The target is a DksA C4-type domain-containing protein from Vibrionaceae.

Target sequence: MSTNVENEIDLVQAQNALNEIINDQRSAIKSTKEAISNSSEMQRQADPIDTSYGTTEMQLNTSLIRKAEQTILACQASLKYIRDKEYGLCRSCWDEIEVSRLKTAPYLTHCSSCSQDQALVGRHVAQAR

Starting antibody Fv, numbered sequentially along its heavy (H:) and light (L:) chains: VH: EVQLVQSGAEVKKPGASVKVSCKASGYTFTTYAIHWVRQAPGQGLEWMGRIRPDSGKTNYAQKFQGRVTMTRDTSISTAYMELSRLRSDDTAVYYCARGYGDYWGQGTLVTVSS VL: QSVLTQPPSVSEAPRQRVTISCSGSSSNIARVDVHWYQQLPGKAPKLLIYYNSRRAAGVSDRFSGSKSGTSASLAISGLQSEDEADYYCAAFDFSLYAVVFGGGTKLTVL

The predicted pose of the binder on its target:
Amino acid sequence: MSTNVENEIDLVQAQNALNEIINDQRSAIKSTKEAISNSSEMQRQADPIDTSYGTTEMQLNTSLIRKAEQTILACQASLKYIRDKEYGLCRSCWDEIEVSRLKTAPYLTHCSSCSQDQALVGRHVAQAR
Amino acid sequence: EVQLVQSGAEVKKPGASVKVSCKASGYTFTTYAIHWVRQAPGQGLEWMGRIRPDSGKTNYAQKFQGRVTMTRDTSISTAYMELSRLRSDDTAVYYCARGYGDYWGQGTLVTVSS
Amino acid sequence: QSVLTQPPSVSEAPRQRVTISCSGSSSNIARVDVHWYQQLPGKAPKLLIYYNSRRAAGVSDRFSGSKSGTSASLAISGLQSEDEADYYCAAFDFSLYAVVFGGGTKLTVL
Repeated sequence: MSTNVENEIDLVQAQNALNEIINDQRSAIKSTKEAISNSSEMQRQADPIDTSYGTTEMQLNTSLIRKAEQTILACQASLKYIRDKEYGLCRSCWDEIEVSRLKTAPYLTHCSSCSQDQALVGRHVAQAR
Repeated sequence: EVQLVQSGAEVKKPGASVKVSCKASGYTFTTYAIHWVRQAPGQGLEWMGRIRPDSGKTNYAQKFQGRVTMTRDTSISTAYMELSRLRSDDTAVYYCARGYGDYWGQGTLVTVSS
Repeated sequence: QSVLTQPPSVSEAPRQRVTISCSGSSSNIARVDVHWYQQLPGKAPKLLIYYNSRRAAGVSDRFSGSKSGTSASLAISGLQSEDEADYYCAAFDFSLYAVVFGGGTKLTVL
């Protein structure tokens, strides 16, 4: 059984977009890791005061790598969902993800309301009482 | 505060239909699916289906396909579940729940007896 | 027969720990988030754990959830008499294209 979303989206185009995003993210990770390696070499040569700049840059670069890896995982999950005829189902509420959002961000695994709940979980879950 | 308030208990004869309402308040009604779940006496929870209030799209469990109709009226933030051709094993408490079930209605007992 | 298998009952002494299993398959638990509901006698179900392991508002940290492969687990530590209830897991099943519940587990605190 396929989802209603699969009848409204060109799945071949979605697969191509997901693979392109994966490739782009892998290239970004490689470039960021090279920047980390170059920065570490410069840090060994810097005086003690300059090491604070390296720590801030390291935190940013680590965050960029983590974000890129999360995007790759979402793309890989979405490719699996397409293969298994499960694409477009929200993982949390099990309803359909909005087609308009999937056309611009094919790796989405949650509908807009569940995405909002995840971003506000601590505050809104407490208020729901 | 989020609330789902259901219509009152009903007694029906076999072959009749029942329509249970679920009035939502405290949130934007169109942002979450409404699920209908029933529980026969002494039994577990059984999913019947869901409706998206924004579009009216429905998804029914195969067991109820052809007997259940789920609708909504967005002007009064109310979802409805109608079950037709009732039989005695349809006696249950019927619940509505929002989304992933963070809020549930209080339940509506439907008794089907001759 | 429920698609998700839970033990029909579990019991344990006060202040002890119990776990409730929810066994599914590659068509459900392996693919989506699992939620857990507590149902006190005579009451509507109440969300306990969502997104596999997050506690709902007002739920004690004595409750925890986890998921691995095709199974999910609910753990309750420091058991209290008010924990006596029925507990249900839920997931979406792609073979049925439907939400499925476990059969429920009655917890008794001895």

Every structure and binding outcome here comes from prediction, and none from measurement.

Before I put L:R55M on the order sheet, is it predicted to hurt binding? No, it is essentially neutral in the model. The mutation trades a positive charge in CDR-L2 for a flexible, nonpolar side chain. Neither version settles reliably on the target, so there are no contacts to compare, and the starting design stays.

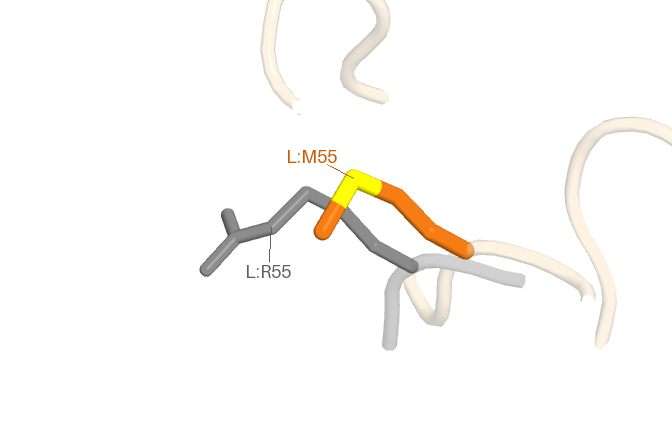
L:R55M has no target residue near enough to draw; in all close-ups the old side chain is gray, the new one orange and target residues blue. Throughout, dashed lines are the polar contacts of just the one model drawn; only those that persist from model to model count as bonds in the text.

True or false: H:R52N + H:Y103T is predicted to make the antibody a weaker binder. True, modelled binding weakens. CDR-H2 loses a long, charged side chain and CDR-H3 loses an aromatic ring. The antibody's placement is uncertain before and after, and the drop cannot be assigned to either mutation.

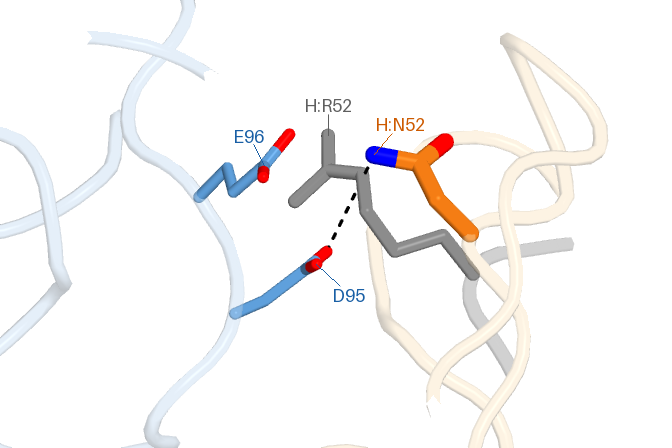
H:R52N is shown with target residues D95 and E96.

Would the L:A91M variant be expected to bind less well than the best design so far? Yes, less well. Methionine needs much more room than alanine at this CDR-L3 position, but without a dependable model of either complex, contacts cannot explain the loss.

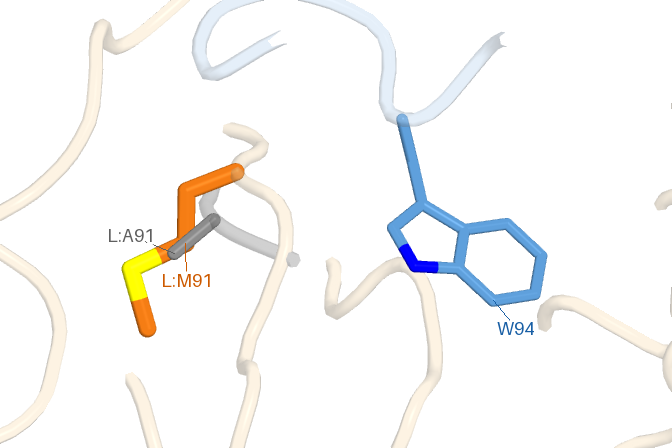
L:A91M is shown with target residue W94.

Is predicted binding gained or reduced with L:D33S? Neither; it is about the same. Serine removes a negative charge from CDR-L1 while remaining able to form hydrogen bonds. The binding mode is still unresolved, so this says little about what the position needs in a formed interface. The mutation is not kept.

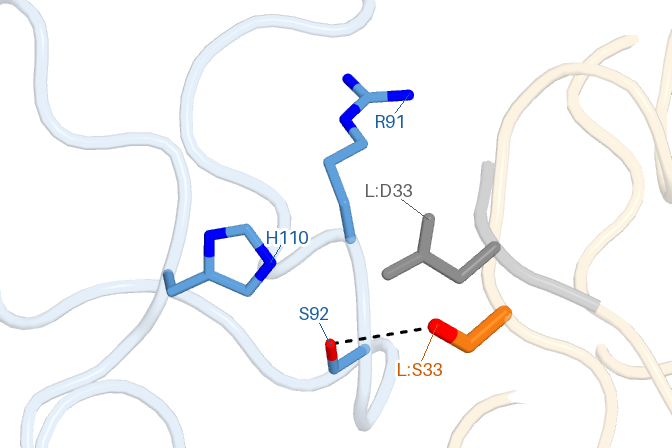
L:D33S is shown with target residues R91, S92 and H110.

I'm deciding whether to order the H:K57R variant. Is it predicted to bind better or worse than the best design so far? Better; modelled binding improves. The complex now takes on a credible arrangement, with the new CDR-H2 arginine lying against E96, in a target loop, and forming a salt bridge to it. Lysine carries the same charge, so the advantage may come from arginine's longer reach and its flat guanidinium group, which can offer a carboxylate two hydrogen bonds. H:K57R is carried forward.

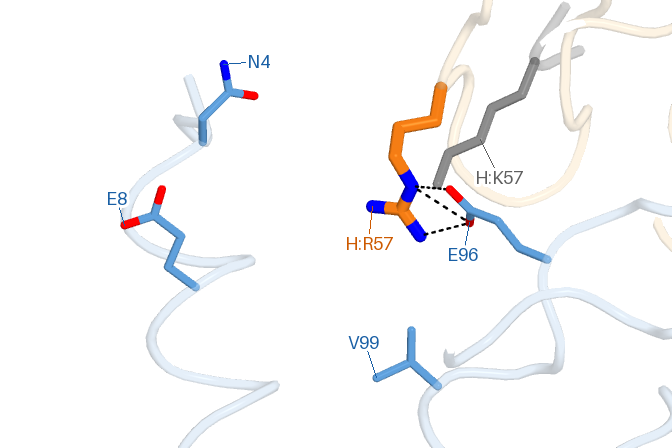
H:K57R is shown with target residues N4, E8, E96 and V99.

Before I add L:R54Q to the order, does the model say it hurts binding? Yes, predicted binding suffers. Both arginine and glutamine at this CDR-L2 position rest against V121 on a target helix, and the variant even adds a hydrogen bond from the backbone of H:T31 to the target's S113. These contacts do not account for the decline, and the arginine stays.

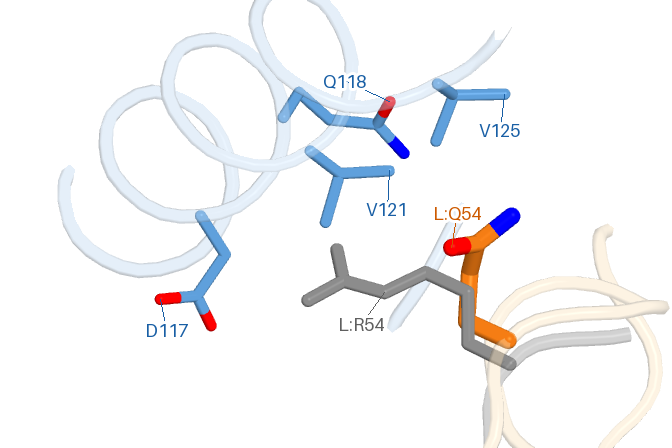
L:R54Q is shown with target residues D117, Q118, V121 and V125.

True or false: H:H35N + L:A91W weakens predicted binding. True, and by a large margin. Beforehand, H:H35 in CDR-H1 has no consistent contact with the target, and L:A91 only grazes the target's W94. Afterward, the model cannot place the antibody reliably. Tryptophan may be too bulky here, in keeping with the methionine result, but the heavy-chain mutation could also be responsible.

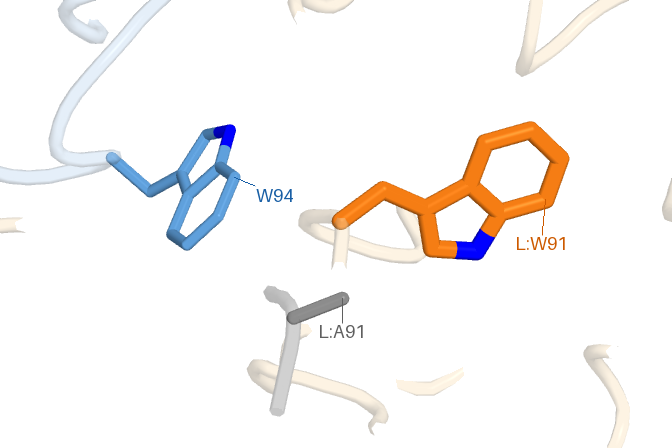
L:A91W is shown with target residue W94.

Would the L:A91V variant bind less well in the model than the best design so far? Yes, less well. Valine makes the same glancing contact with the target's W94 as alanine, so its extra carbons add no useful packing. Every larger residue tried here appears in a design predicted to be weaker, which suggests that the loop has little room to spare.

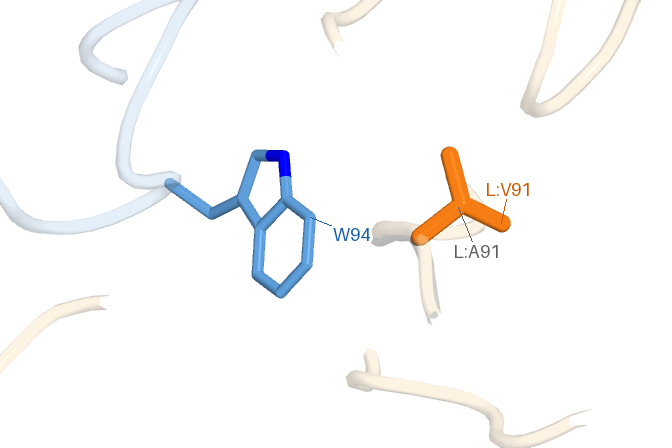
L:A91V is shown with target residue W94.

Is computed binding gained or reduced with L:R31W? Reduced, and sharply. The CDR-L1 arginine lies against the target's E86 and forms a salt bridge with it, although it also sits near the like charge of the target's K80. With tryptophan, the complex loses its defined arrangement. A large, rigid, mostly nonpolar ring is probably a poor partner for this charged patch.

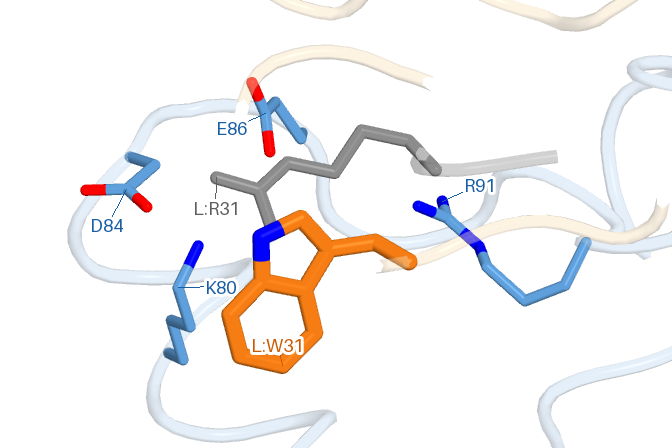
L:R31W is shown with target residues K80, D84, E86 and R91.

Suppose I order the L:V32Y variant. Should I expect it to bind better or worse than the best design so far? Worse; predicted binding drops. Valine in CDR-L1 nestles against the target's R91 and W94. Tyrosine keeps those contacts and adds hydrogen bonds to E86 and R91, while H:T31 and H:Y32 gain hydrogen bonds to the target's S113 and D117.

The costs appear elsewhere. H:D102 comes close to the like-charged D117, H:R52 loses its hydrogen bond to the backbone of the target's E96, and neither H:R52 nor H:R57 lies snugly against E96 any longer. The larger ring seems to shift the whole antibody, giving up more than the new bonds return.

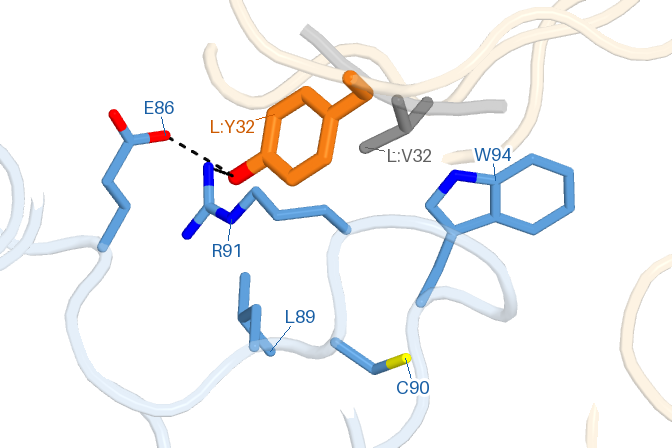
L:V32Y is shown with target residues E86, L89, C90, R91 and W94.

Before H:G99Y goes on the order sheet, is it expected to hurt binding? No, the prediction is that it helps. Glycine at this CDR-H3 position makes no lasting contact. Tyrosine covers the target's C93, S113 and C114 and forms a hydrogen bond to the C114 backbone. It appears to fill unused space where a target loop meets a helix, outweighing the loss of close packing between H:R57 and the target's E96. H:G99Y joins H:K57R in the best design so far.

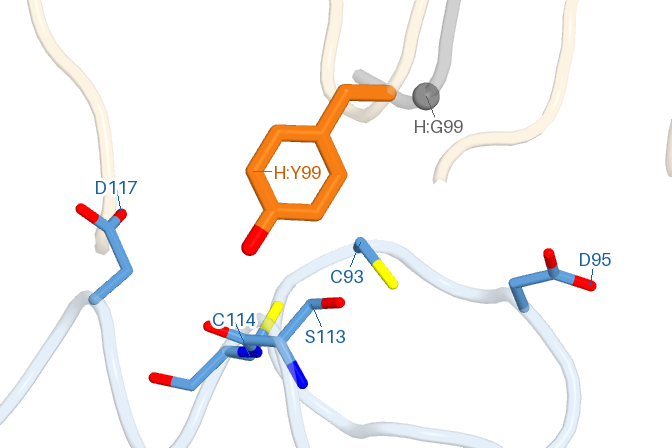
H:G99Y is shown with target residues C93, D95, S113, C114 and D117.

True or false: H:R52N + L:V32A makes the antibody a weaker binder in the model. True, much weaker, and its position on the target becomes uncertain. H:R52 lies along the target's D95 and E96 and forms salt bridges with both, which a short, neutral asparagine cannot do. Alanine also offers less surface than L:V32 to the target's R91 and W94. Either loss could matter, and this trial does not separate them.

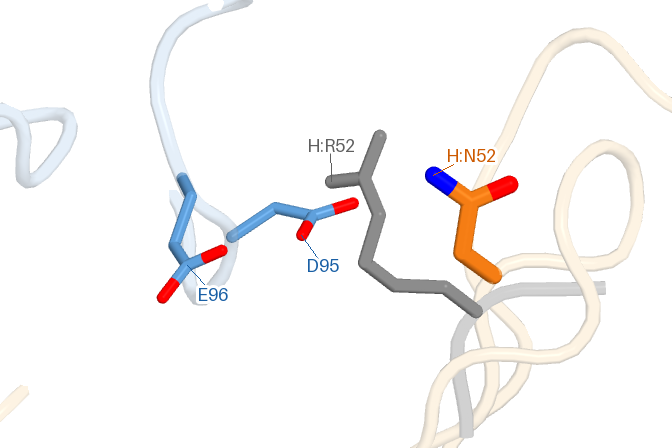
H:R52N is shown with target residues D95 and E96.

Would the L:D33I + L:A90V variant be predicted to bind less well than the best design so far? Yes, far less well, with no trustworthy binding mode left. L:D33 fits against the target's R91 and S92, pairs backbone to backbone with R91, and forms hydrogen bonds to S92 and, through its backbone, to W94. L:A90 in CDR-L3 sits against that same tryptophan. Isoleucine has no polar side-chain atoms for this network, and valine may crowd W94, but their separate effects are unknown.

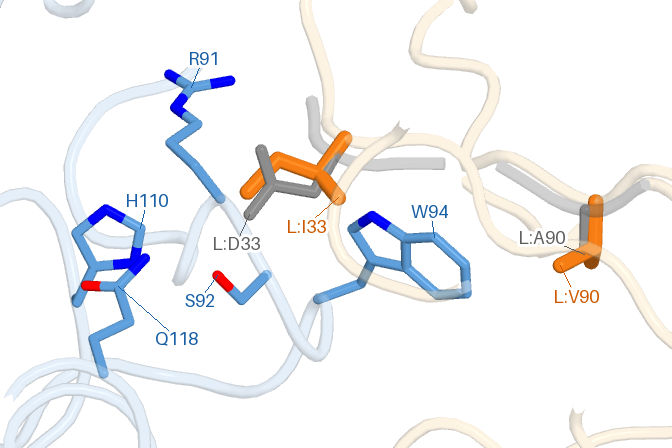
L:D33I + L:A90V is shown with target residues R91, S92, W94, H110 and Q118.

Is modelled binding gained or reduced with L:F94E? Reduced. The CDR-L3 phenylalanine spreads across the target's E86, L89 and R91. Glutamate keeps only the contact with E86, placing one negative charge beside another, and L:A90 loses its contact with the target's W94. Lost nonpolar packing and charge repulsion probably both contribute.

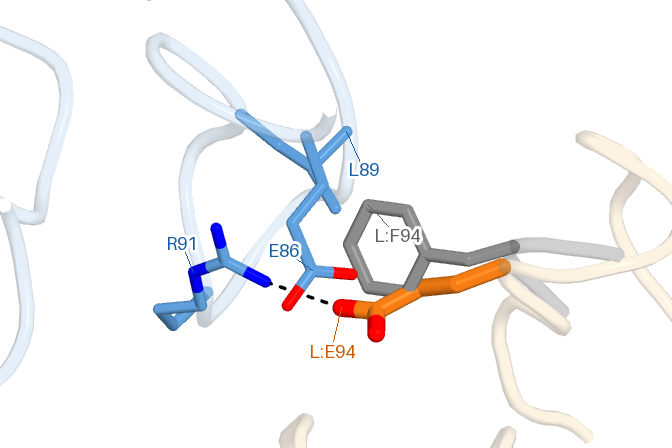
L:F94E is shown with target residues E86, L89 and R91.

I'm weighing an order for L:R31S + L:R54Q. Is it predicted to bind better or worse than the best design so far? Better; computed binding improves. L:R31 has salt bridges to the target's D84 and E86 but sits near the positive K80. Serine gives up both bridges, avoids the repulsion and forms a hydrogen bond to E86. L:Q54 touches the target's V121 as the arginine does, while the target's R123 gains a salt bridge from L:D33 and a contact from L:Y51.

Removing two positive charges may let the light chain sit more comfortably near K80 and R123. However, L:R54Q alone lowers predicted binding in an earlier background, and L:R31S is never tried alone, so the credit belongs to the pair. Both mutations are carried forward.

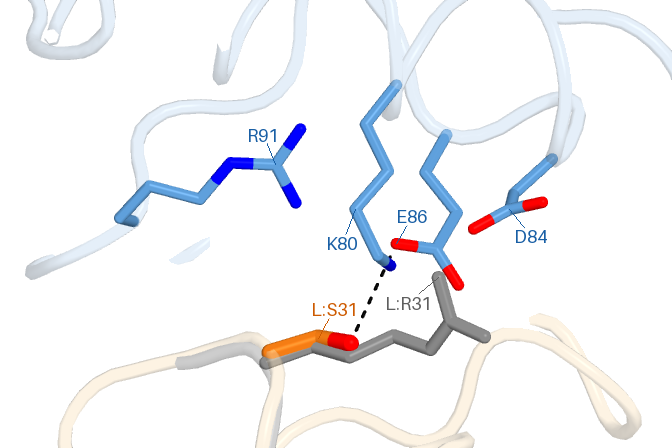
L:R31S is shown with target residues K80, D84, E86 and R91.

Before I order H:Y100I + L:V32A, is the pair predicted to hurt binding? Yes, modelled binding suffers badly, and the complex is no longer well defined. H:Y100 in CDR-H3 rests on the target's C93, and L:V32 on its R91 and W94. The mutations replace a flat ring with a branched chain and shrink the valine. Both designs containing L:V32A fare very poorly, which casts suspicion on it, though each carries a second mutation.

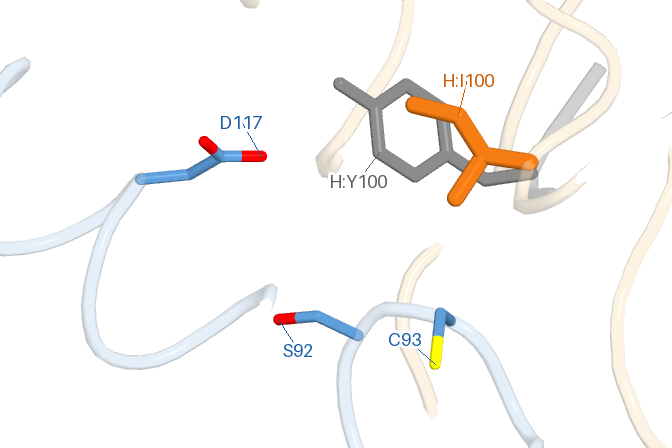
H:Y100I is shown with target residues S92, C93 and D117.

The best design overall carries H:K57R + H:G99Y + L:R31S + L:R54Q. It is predicted to bind far better than the starting antibody, with a confidently modelled interface.

Final design: VH: EVQLVQSGAEVKKPGASVKVSCKASGYTFTTYAIHWVRQAPGQGLEWMGRIRPDSGRTNYAQKFQGRVTMTRDTSISTAYMELSRLRSDDTAVYYCARYYGDYWGQGTLVTVSS VL: QSVLTQPPSVSEAPRQRVTISCSGSSSNIASVDVHWYQQLPGKAPKLLIYYNSQRAAGVSDRFSGSKSGTSASLAISGLQSEDEADYYCAAFDFSLYAVVFGGGTKLTVL

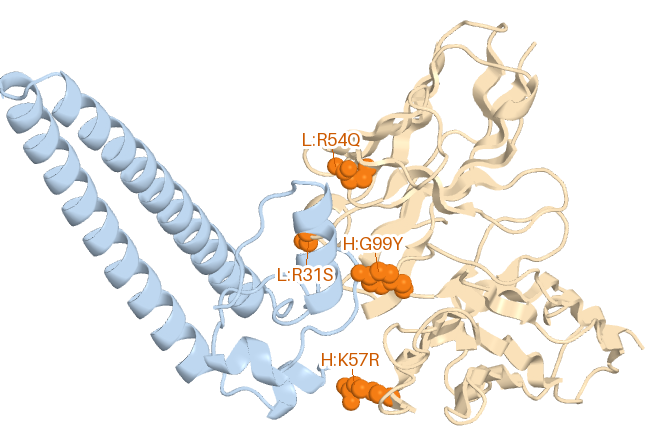
The whole final complex is shown with the target in pale blue, the binder in pale orange and the side chains that differ from the start as orange spheres.

The predictions favor a binder that grips the target's loop residues from E86 to E96. At the center, W94 is surrounded by L:V32, L:H35, L:A90, L:F92 and L:V99, with H:R50 hydrogen-bonded to its backbone. L:D33 supplies polar contacts to the target's R91, S92 and W94 and a salt bridge to R123. The acidic D95 and E96 suit arginines at H:52 and H:57, while C93 and C114 suit a tyrosine at H:99, with H:Y100 also covering C93. The target's E86 and L89 favor an aromatic ring at L:94, and E86 accepts a small polar serine at L:31, favored in combination with L:Q54. That glutamine meets the target's V121, and L:Y51 reaches D117, Q118 and R123.

The predictions argue against enlarging L:A91 or L:V32, placing tryptophan at L:31, or putting a negative charge at L:94. With less certainty, since these mutations come only in pairs, they also discourage shrinking L:V32, making L:D33 nonpolar, enlarging L:A90, and replacing H:R52 or H:Y100. They favor filling empty space and matching local charge, provided that the contacts on the other chain are largely preserved.